Side-chain replacements in a nanobody against a gluconate 2-dehydrogenase subunit 3 family protein

A binder at this site had to cover helices and loops where hydrocarbon and aromatic side chains lay among polar and charged ones, burying greasy surface without leaving polar groups unpaired. The target was a gluconate 2-dehydrogenase subunit 3 family protein from Alphaproteobacteria, possibly a single domain of it. All structures and binding effects described here were computed, not measured.

Target sequence: MTDPRLTALIDTLLPGDGGDWPSAGALGLGPRMAEMAALAPGGSEALEGVLAGLPEGFAEAAPEEREAALTALEEADPARFGKVVTAGYNAYYTTPAVRDVIERLTGYENRPPQPKGYELPPFDERLLETVRARGPIWRAAPE

Starting nanobody: QVQLVESGGGLVQPGRSLRLSCAASGYLIAFLFMAWYRQAPGKQRELVASIGVGGSTDYADSVKGRFTISRDNGKNTVYLQMNSLKPEDTAVYYCNVGFSEYWGQGTQVTVSS

A model of the two together, with the target as the first chain:
């Protein structure tokens, strides 16, 4: 059974944009975030600590209440929270559905490794504007 | 699937520097945990340096102060600047995305007189 707090947590970190970018909750990426955390040093402990710090009713809370709760946890222990953000982003940006979005929007190939490699397209500078505009890295969806 | 291409290795004398590059396709590295590993002959692959989504870095004790991991989102590329190279740094260096199963071919670094 997927922990609804885990789903709500990653969905708050990566809510999508109602368009090209799906929400992490709709993709069911809570378990994948936990897997990514477990592969990193101290990551499972960080995730457990953040989950334990969530207020009651977090999974059912409005988005603004969820964001406020996570902001408080980030302020209380930025290093611990950063490990959870890393796990969530690795879960999201490596999943096939999101890789398909990236391929469609950028032209980067989403194909198996080639024996000789392949030429990379020029980086689309508009993606940098998304990163620069984000502020705290987990709060805004890419445009 | 992700494709990673490492480059910048070579044969250098002790005390010299090299800069390794890892170009990626299929991912936006700005949003990912990226890491460099190395594998010396007869040894297991070991983590050398990592850079997180927020830019935080971590290093193996054997390379702290000498190696610097960074990334250039404009080129979708991760770098490893290796200064004050020692014979013990001789290995094939690999980059890796998000602790995934996908690896590049690696780039050989040889530090020898």
């Amino acid at each position: 059974m997927t922990d609804p707090r885990l789903t709500a947590l990653i969905d708050t970190l990566l809510p999508g944009d109602g368009g090209d970018w799906p929400s992490a909750g709709a993709l069911g990426l809570g378990p994948r975030m936990a897997e990514m955390a477990a592969l990193a040093p101290g990551g499972s402990e960080a995730l457990e600590g953040v989950l334990a710090g969530l207020p009651e009713g977090f999974a059912e809370a409005a988005p603004e209440e969820r964001e406020a709760a996570l902001t408080a946890l980030e302020e209380a222990d930025p290093a611990r929270f950063g490990k959870v953000v890393t796990a969530g982003y690795n879960a999201y940006y490596t999943t096939p559905a999101v890789r398909d979005v990236i391929e469609r929007l950028t032209g980067y190939e989403n194909r198996p490794p080639q024996p000789k490699g392949y030429e990379l397209p020029p980086f689309d500078e508009r993606l940098l504007e998304t990163v620069r505009a984000r502020g705290p890295i987990w709060r805004a969806a890419p445009e | 699937q992700v494709q990673l291409v490492e480059s910048g290795g070579g044969l250098v004398q002790p005390g010299r520097s090299l800069r390794l590059s890892c170009a990626a396709s299929g991912y936006l590295i700005a949003f990912l945990f990226m890491a460099w590993y190395r594998q010396a002959p007869g040894k297991q692959r070991e983590l050398v340096a990592s850079i997180g989504v927020g830019g935080s870095t971590d290093y193996a004790d054997s390379v702290k102060g000498r190696f610097t991991i960074s990334r250039d989102n404009g080129k979708n590329t991760v770098y490893l600047q290796m200064n004050s190279l020692k014979p013990e740094d001789t290995a094939v260096y690999y980059c890796n995305v998000g602790f995934s199963e996908y690896w590049g071919q690696g780039t050989q670094v040889t530090v020898s007189s």

Numbering ran sequentially along each chain, without an antibody numbering scheme. Every replacement was in the binder, and each variant was made from, and compared with, the best design so far.

The first variant combined G26F in CDR1 with F99L in CDR3 and was predicted to bind more weakly. Originally, G26 had grazed target R99, Y108 and E109, while F99 rested against target L39 and A40. The variant could not be placed reliably on the target, so its contacts were unknown and neither replacement could be singled out.

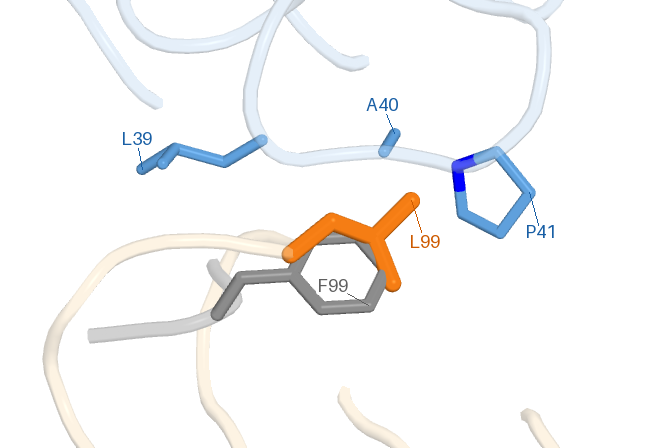
F99L near target L39, A40 and P41, with the old side chain gray, the new one orange and target residues blue. Only one of the repeated predictions is pictured each time, with dashes for its possible hydrogen bonds; some don't hold up in repeat predictions, and the text doesn't count them.

With F33T in CDR1, the nanobody was predicted to bind much more tightly. Phenylalanine had leaned on target T86 and made a backbone hydrogen bond to N90. Threonine kept that bond and added side-chain hydrogen bonding to N90, while binder L32 settled against target N90 and T94. A small hydroxyl-bearing residue probably suited the asparagine amide better than a bulky ring did. F33T was carried forward.

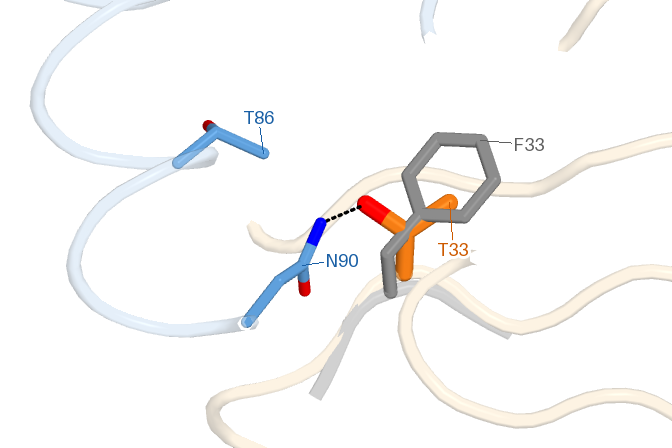
F33T with target T86 and N90.

The CDR1 pair A30W and F31W gave a variant predicted to bind much more weakly. A30 had only skimmed target L128 and P142, whereas W30 lay against R132. W31 retained the phenylalanine's contacts with target Y89, Y93 and V131, exchanging A141 for I137. Binder L28 lost target L127. Adjacent indoles may have crowded the loop, but their effects were not separated.

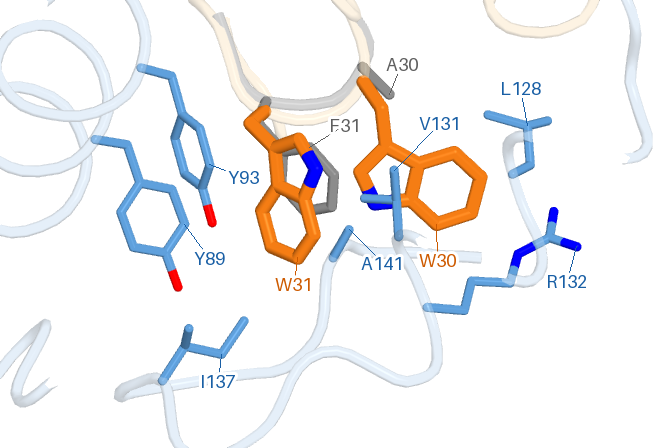
A30W and F31W among target Y89, Y93, L128, V131, R132, I137 and A141.

G98D in CDR3 also led to much weaker predicted binding. Glycine had sat lightly against target M36, N90 and T94. Aspartate made a backbone hydrogen bond to N90, but binder T33 lost its side-chain bond to that residue and V97 left target T94. Fitting in a charged side chain apparently disturbed the neighbouring contacts.

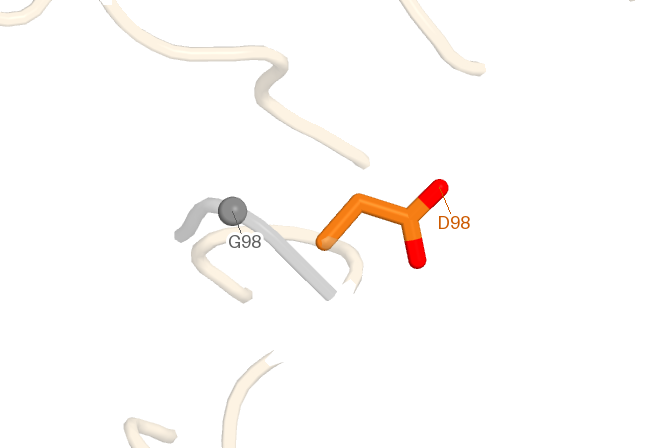
G98D, with the old binder laid onto the new pose and no target residue near enough to be drawn.

A variant carrying F31R and T33S in CDR1 was predicted to bind more tightly. Arginine preserved contact with target Y89 and Y93, traded V131 and A141 for I137, and hydrogen-bonded to Y93 and the backbone of R132, G135 and P136. Its long stem could lie against aromatic rings while its guanidinium reached backbone carbonyls, which phenylalanine could not bond to. Serine kept threonine's bonds to N90, and binder F99 gained target P41. The new arginine bonds offered a plausible explanation, although neither replacement was tested alone. Both were carried forward.

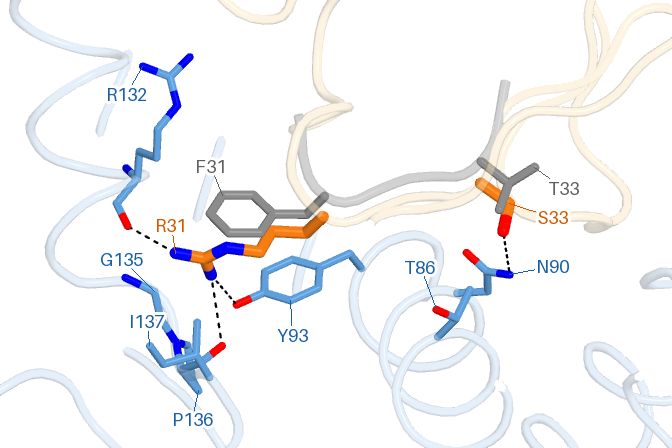
F31R and T33S with target T86, N90, Y93, R132, G135, P136 and I137.

Y27N in CDR1 was predicted to weaken binding greatly. The tyrosine had pressed against target T94 and R99, which asparagine merely brushed, and binder R31 lost its bond to target G135. The short amide probably could not replace the ring's broad surface.

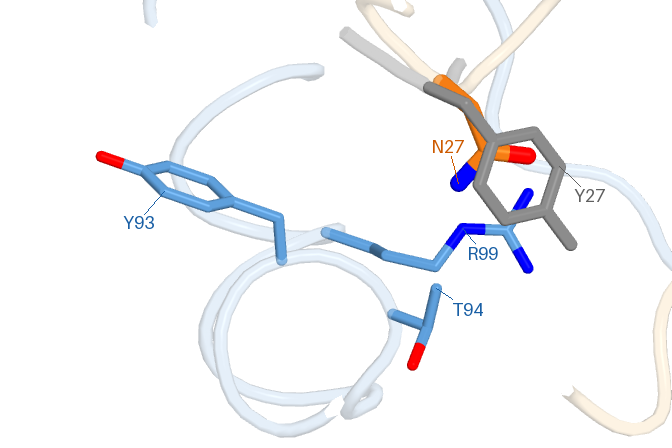
Y27N beside target Y93, T94 and R99.

For F99G in CDR3, predicted binding was much weaker. The ring had covered target L39, A40 and P41, while glycine made only glancing contact with M36 and L39. Binder D58 also came away from P41, suggesting that this nonpolar patch was left largely uncovered.

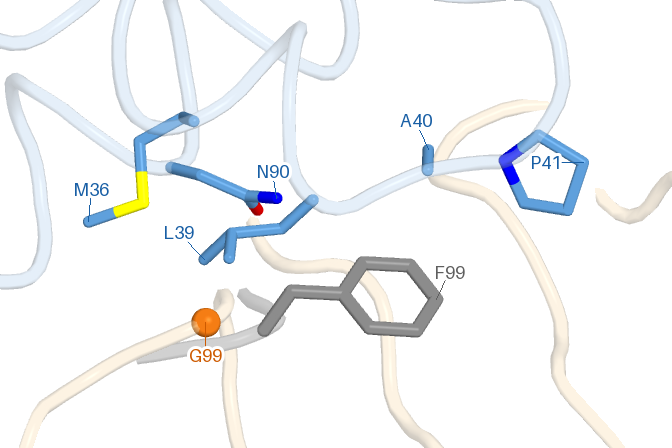
F99G near target M36, L39, A40, P41 and N90.

F99V was likewise predicted to bind much more weakly. Of the ring's partners, valine reached only target L39, and binder V97 and S100 both lost target T94. A short, branched hydrocarbon seemed unable to span the patch.

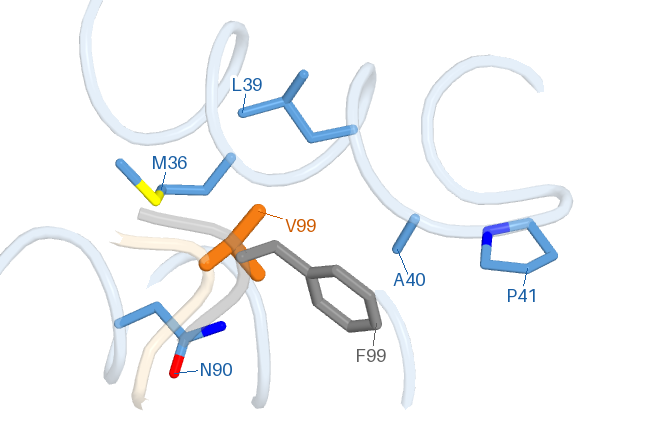
F99V with target M36, L39, A40, P41 and N90.

S33D in CDR1 left predicted binding essentially unchanged. Aspartate maintained serine's backbone and side-chain bonds to target N90 and fitted closely against it, while binder V53 lost target Y89. The position evidently tolerated another small hydrogen-bonding residue, even a charged one. Serine was retained.

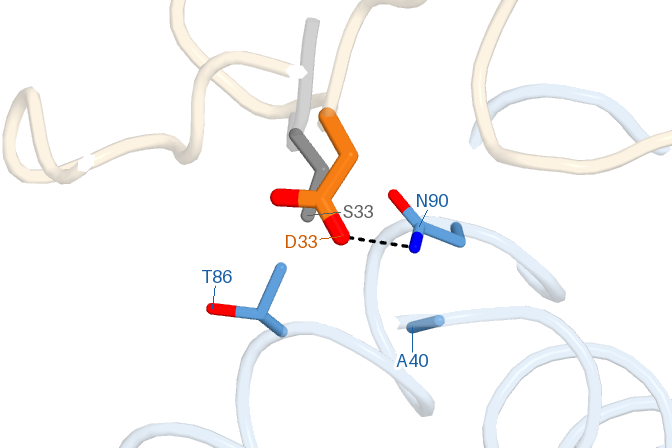
S33D near target A40, T86 and N90.

On its own, F99L was predicted to bind much more weakly. Leucine held target L39 and A40 but missed P41, and the bond from binder R31 to target G135 disappeared. Hydrophobicity alone appeared insufficient without the reach and flat shape of the ring.

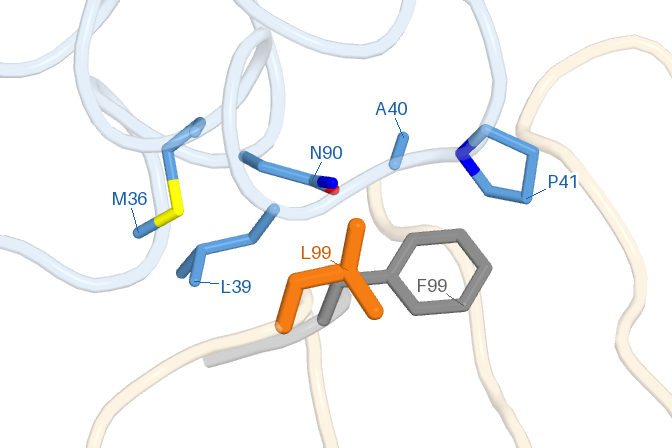
F99L alongside target M36, L39, A40, P41 and N90.

Combining R31M in CDR1 with E101N in CDR3 caused a large fall in predicted binding. Methionine still lay against target Y89 and Y93 and picked up V131 and A141, but lacked arginine's hydrogen bonds. E101 had formed a salt bridge with target R32, whereas asparagine found no lasting partner. Either polar loss could have mattered, as could the loss of several CDR3 contacts with target T94.

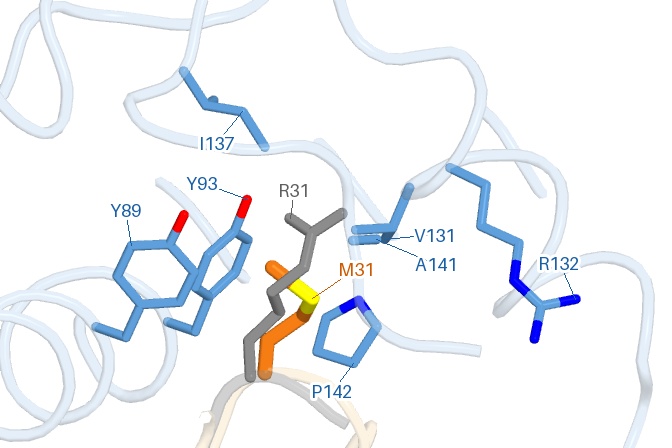
R31M among target Y89, Y93, V131, R132, I137, A141 and P142.

The Y102R variant, altered in CDR3, was predicted to bind much more weakly. Tyrosine had rested on target T94 and R99 and hydrogen-bonded to R99. Arginine gave up these interactions and brought its positive charge close to that of R99, probably adding repulsion.

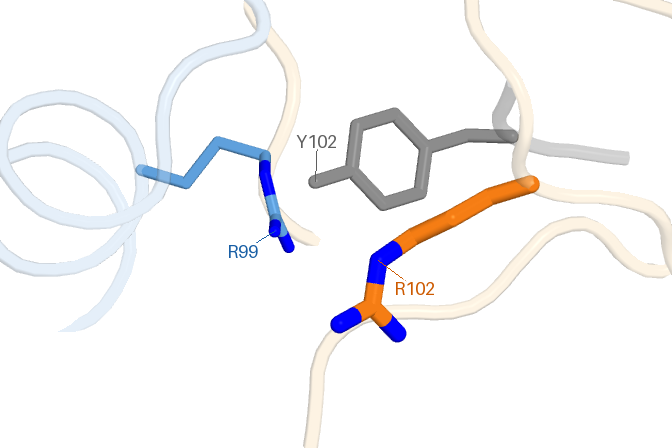
Y102R near target R99, with the old binder laid onto the new pose.

Much weaker binding was also predicted for Y102L. Leucine kept target T94 but neither lay against R99 nor bonded to it. Because this neutral residue also fared poorly, charge repulsion alone was unlikely to explain the position's preference for tyrosine.

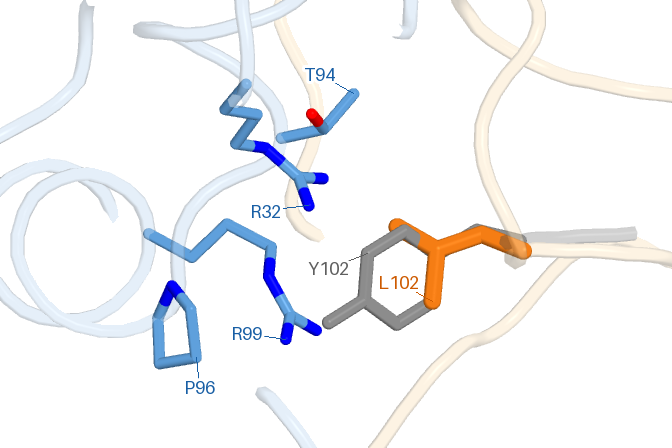
Y102L with target R32, T94, P96 and R99.

G26F alone in CDR1 was predicted to bind more weakly. Glycine had been only loosely in touch with target R99, I102 and Y108, while phenylalanine lay against Y108 and N110. The added contacts did not explain the result, although the loop may have needed glycine's backbone freedom.

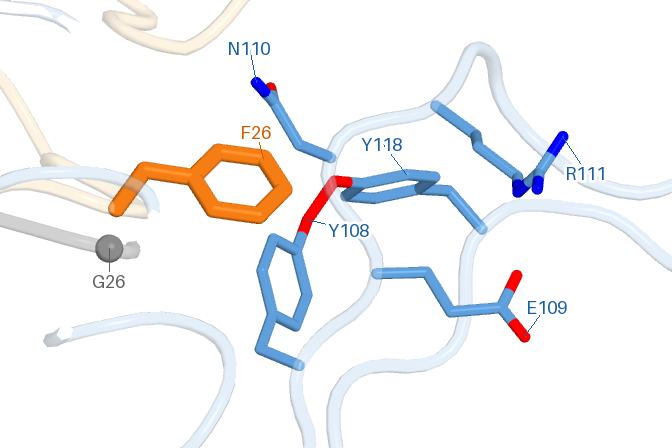
G26F near target Y108, E109, N110, R111 and Y118.

With F99Y in CDR3, predicted binding weakened, though less than with glycine, valine or leucine. Tyrosine kept target L39 and A40 but, like those residues, lost P41. The ring probably preserved part of the fit, with its hydroxyl less suited to the nonpolar patch.

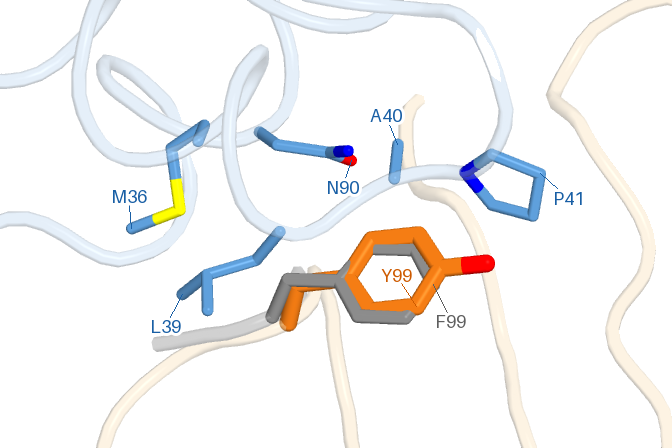
F99Y beside target M36, L39, A40, P41 and N90.

G52D in CDR2 was predicted to bind more tightly. Glycine had made no persistent contact, and aspartate only grazed target T86, while framework N76 of the binder gained target L128. These small changes did not clearly account for the improvement. G52D was carried forward.

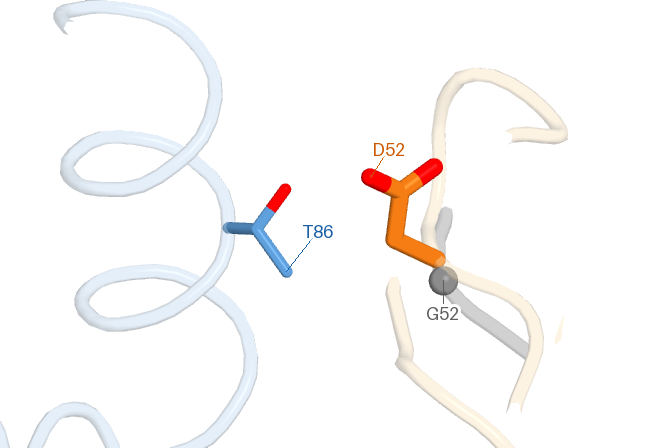
G52D near target T86.

Together, L32A in CDR1 and G98Q in CDR3 were predicted to weaken binding greatly. L32 had nestled against target N90, Y93 and T94, with G98 lightly touching M36, N90 and T94. No dependable model of the complex emerged, so lost leucine surface and crowding by glutamine remained only possible causes.

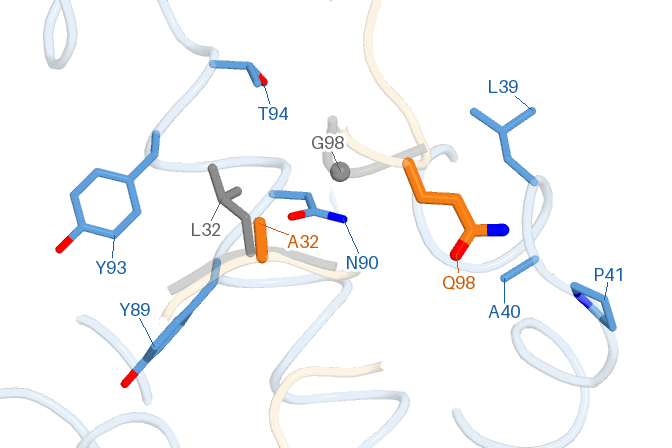
L32A and G98Q with target L39, A40, P41, Y89, N90, Y93 and T94.

L28I in CDR1 was predicted to bind about as tightly as the best design so far. Leucine had contacted target R132, whereas isoleucine contacted I102, and binder N76 lost target L128. The exchange of partners suggested a loosely constrained position, and leucine was kept.

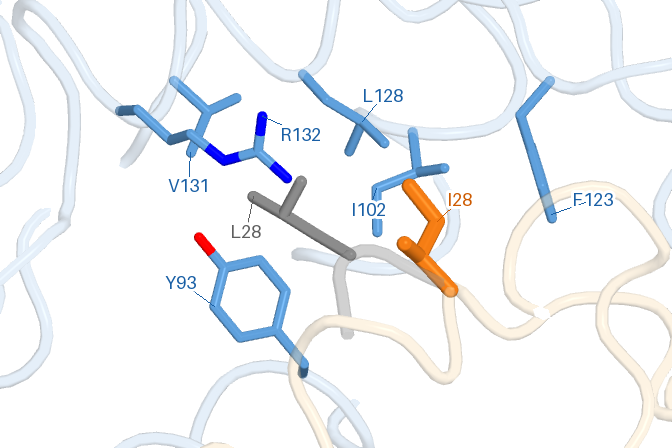
L28I among target Y93, I102, F123, L128, V131 and R132.

The best design overall carried F31R, F33S (by way of threonine) and G52D. It was predicted to bind much more tightly than the starting nanobody, and its interface was modelled with confidence.

Final nanobody: QVQLVESGGGLVQPGRSLRLSCAASGYLIARLSMAWYRQAPGKQRELVASIDVGGSTDYADSVKGRFTISRDNGKNTVYLQMNSLKPEDTAVYYCNVGFSEYWGQGTQVTVSS

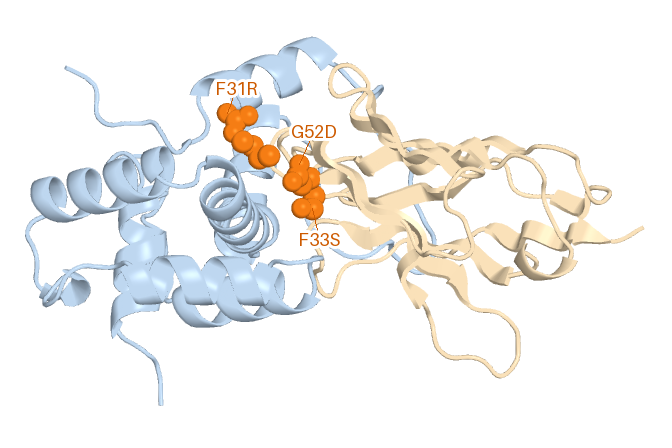
The final complex, with the target pale blue, the binder pale orange and side chains that differ from the start as orange spheres.

The predictions favored a small hydrogen-bonding residue at binder position 33, facing target N90, and phenylalanine at 99, spanning target L39, A40 and P41. They favored tyrosines at 27 and 102 near target T94 and R99, and aspartate at 52 for reasons that remained unclear. Support came only from paired replacements for arginine at 31, which reached past target Y89 and Y93 to the backbone of R132 and G135, for leucine at 32, and for glutamate at 101 opposite target R32. The predictions disfavored replacing the glycines at 26 and 98 with the larger residues tried, pairing tryptophans at 30 and 31, removing the rings at 27, 99 or 102, and placing a positive charge beside target R99.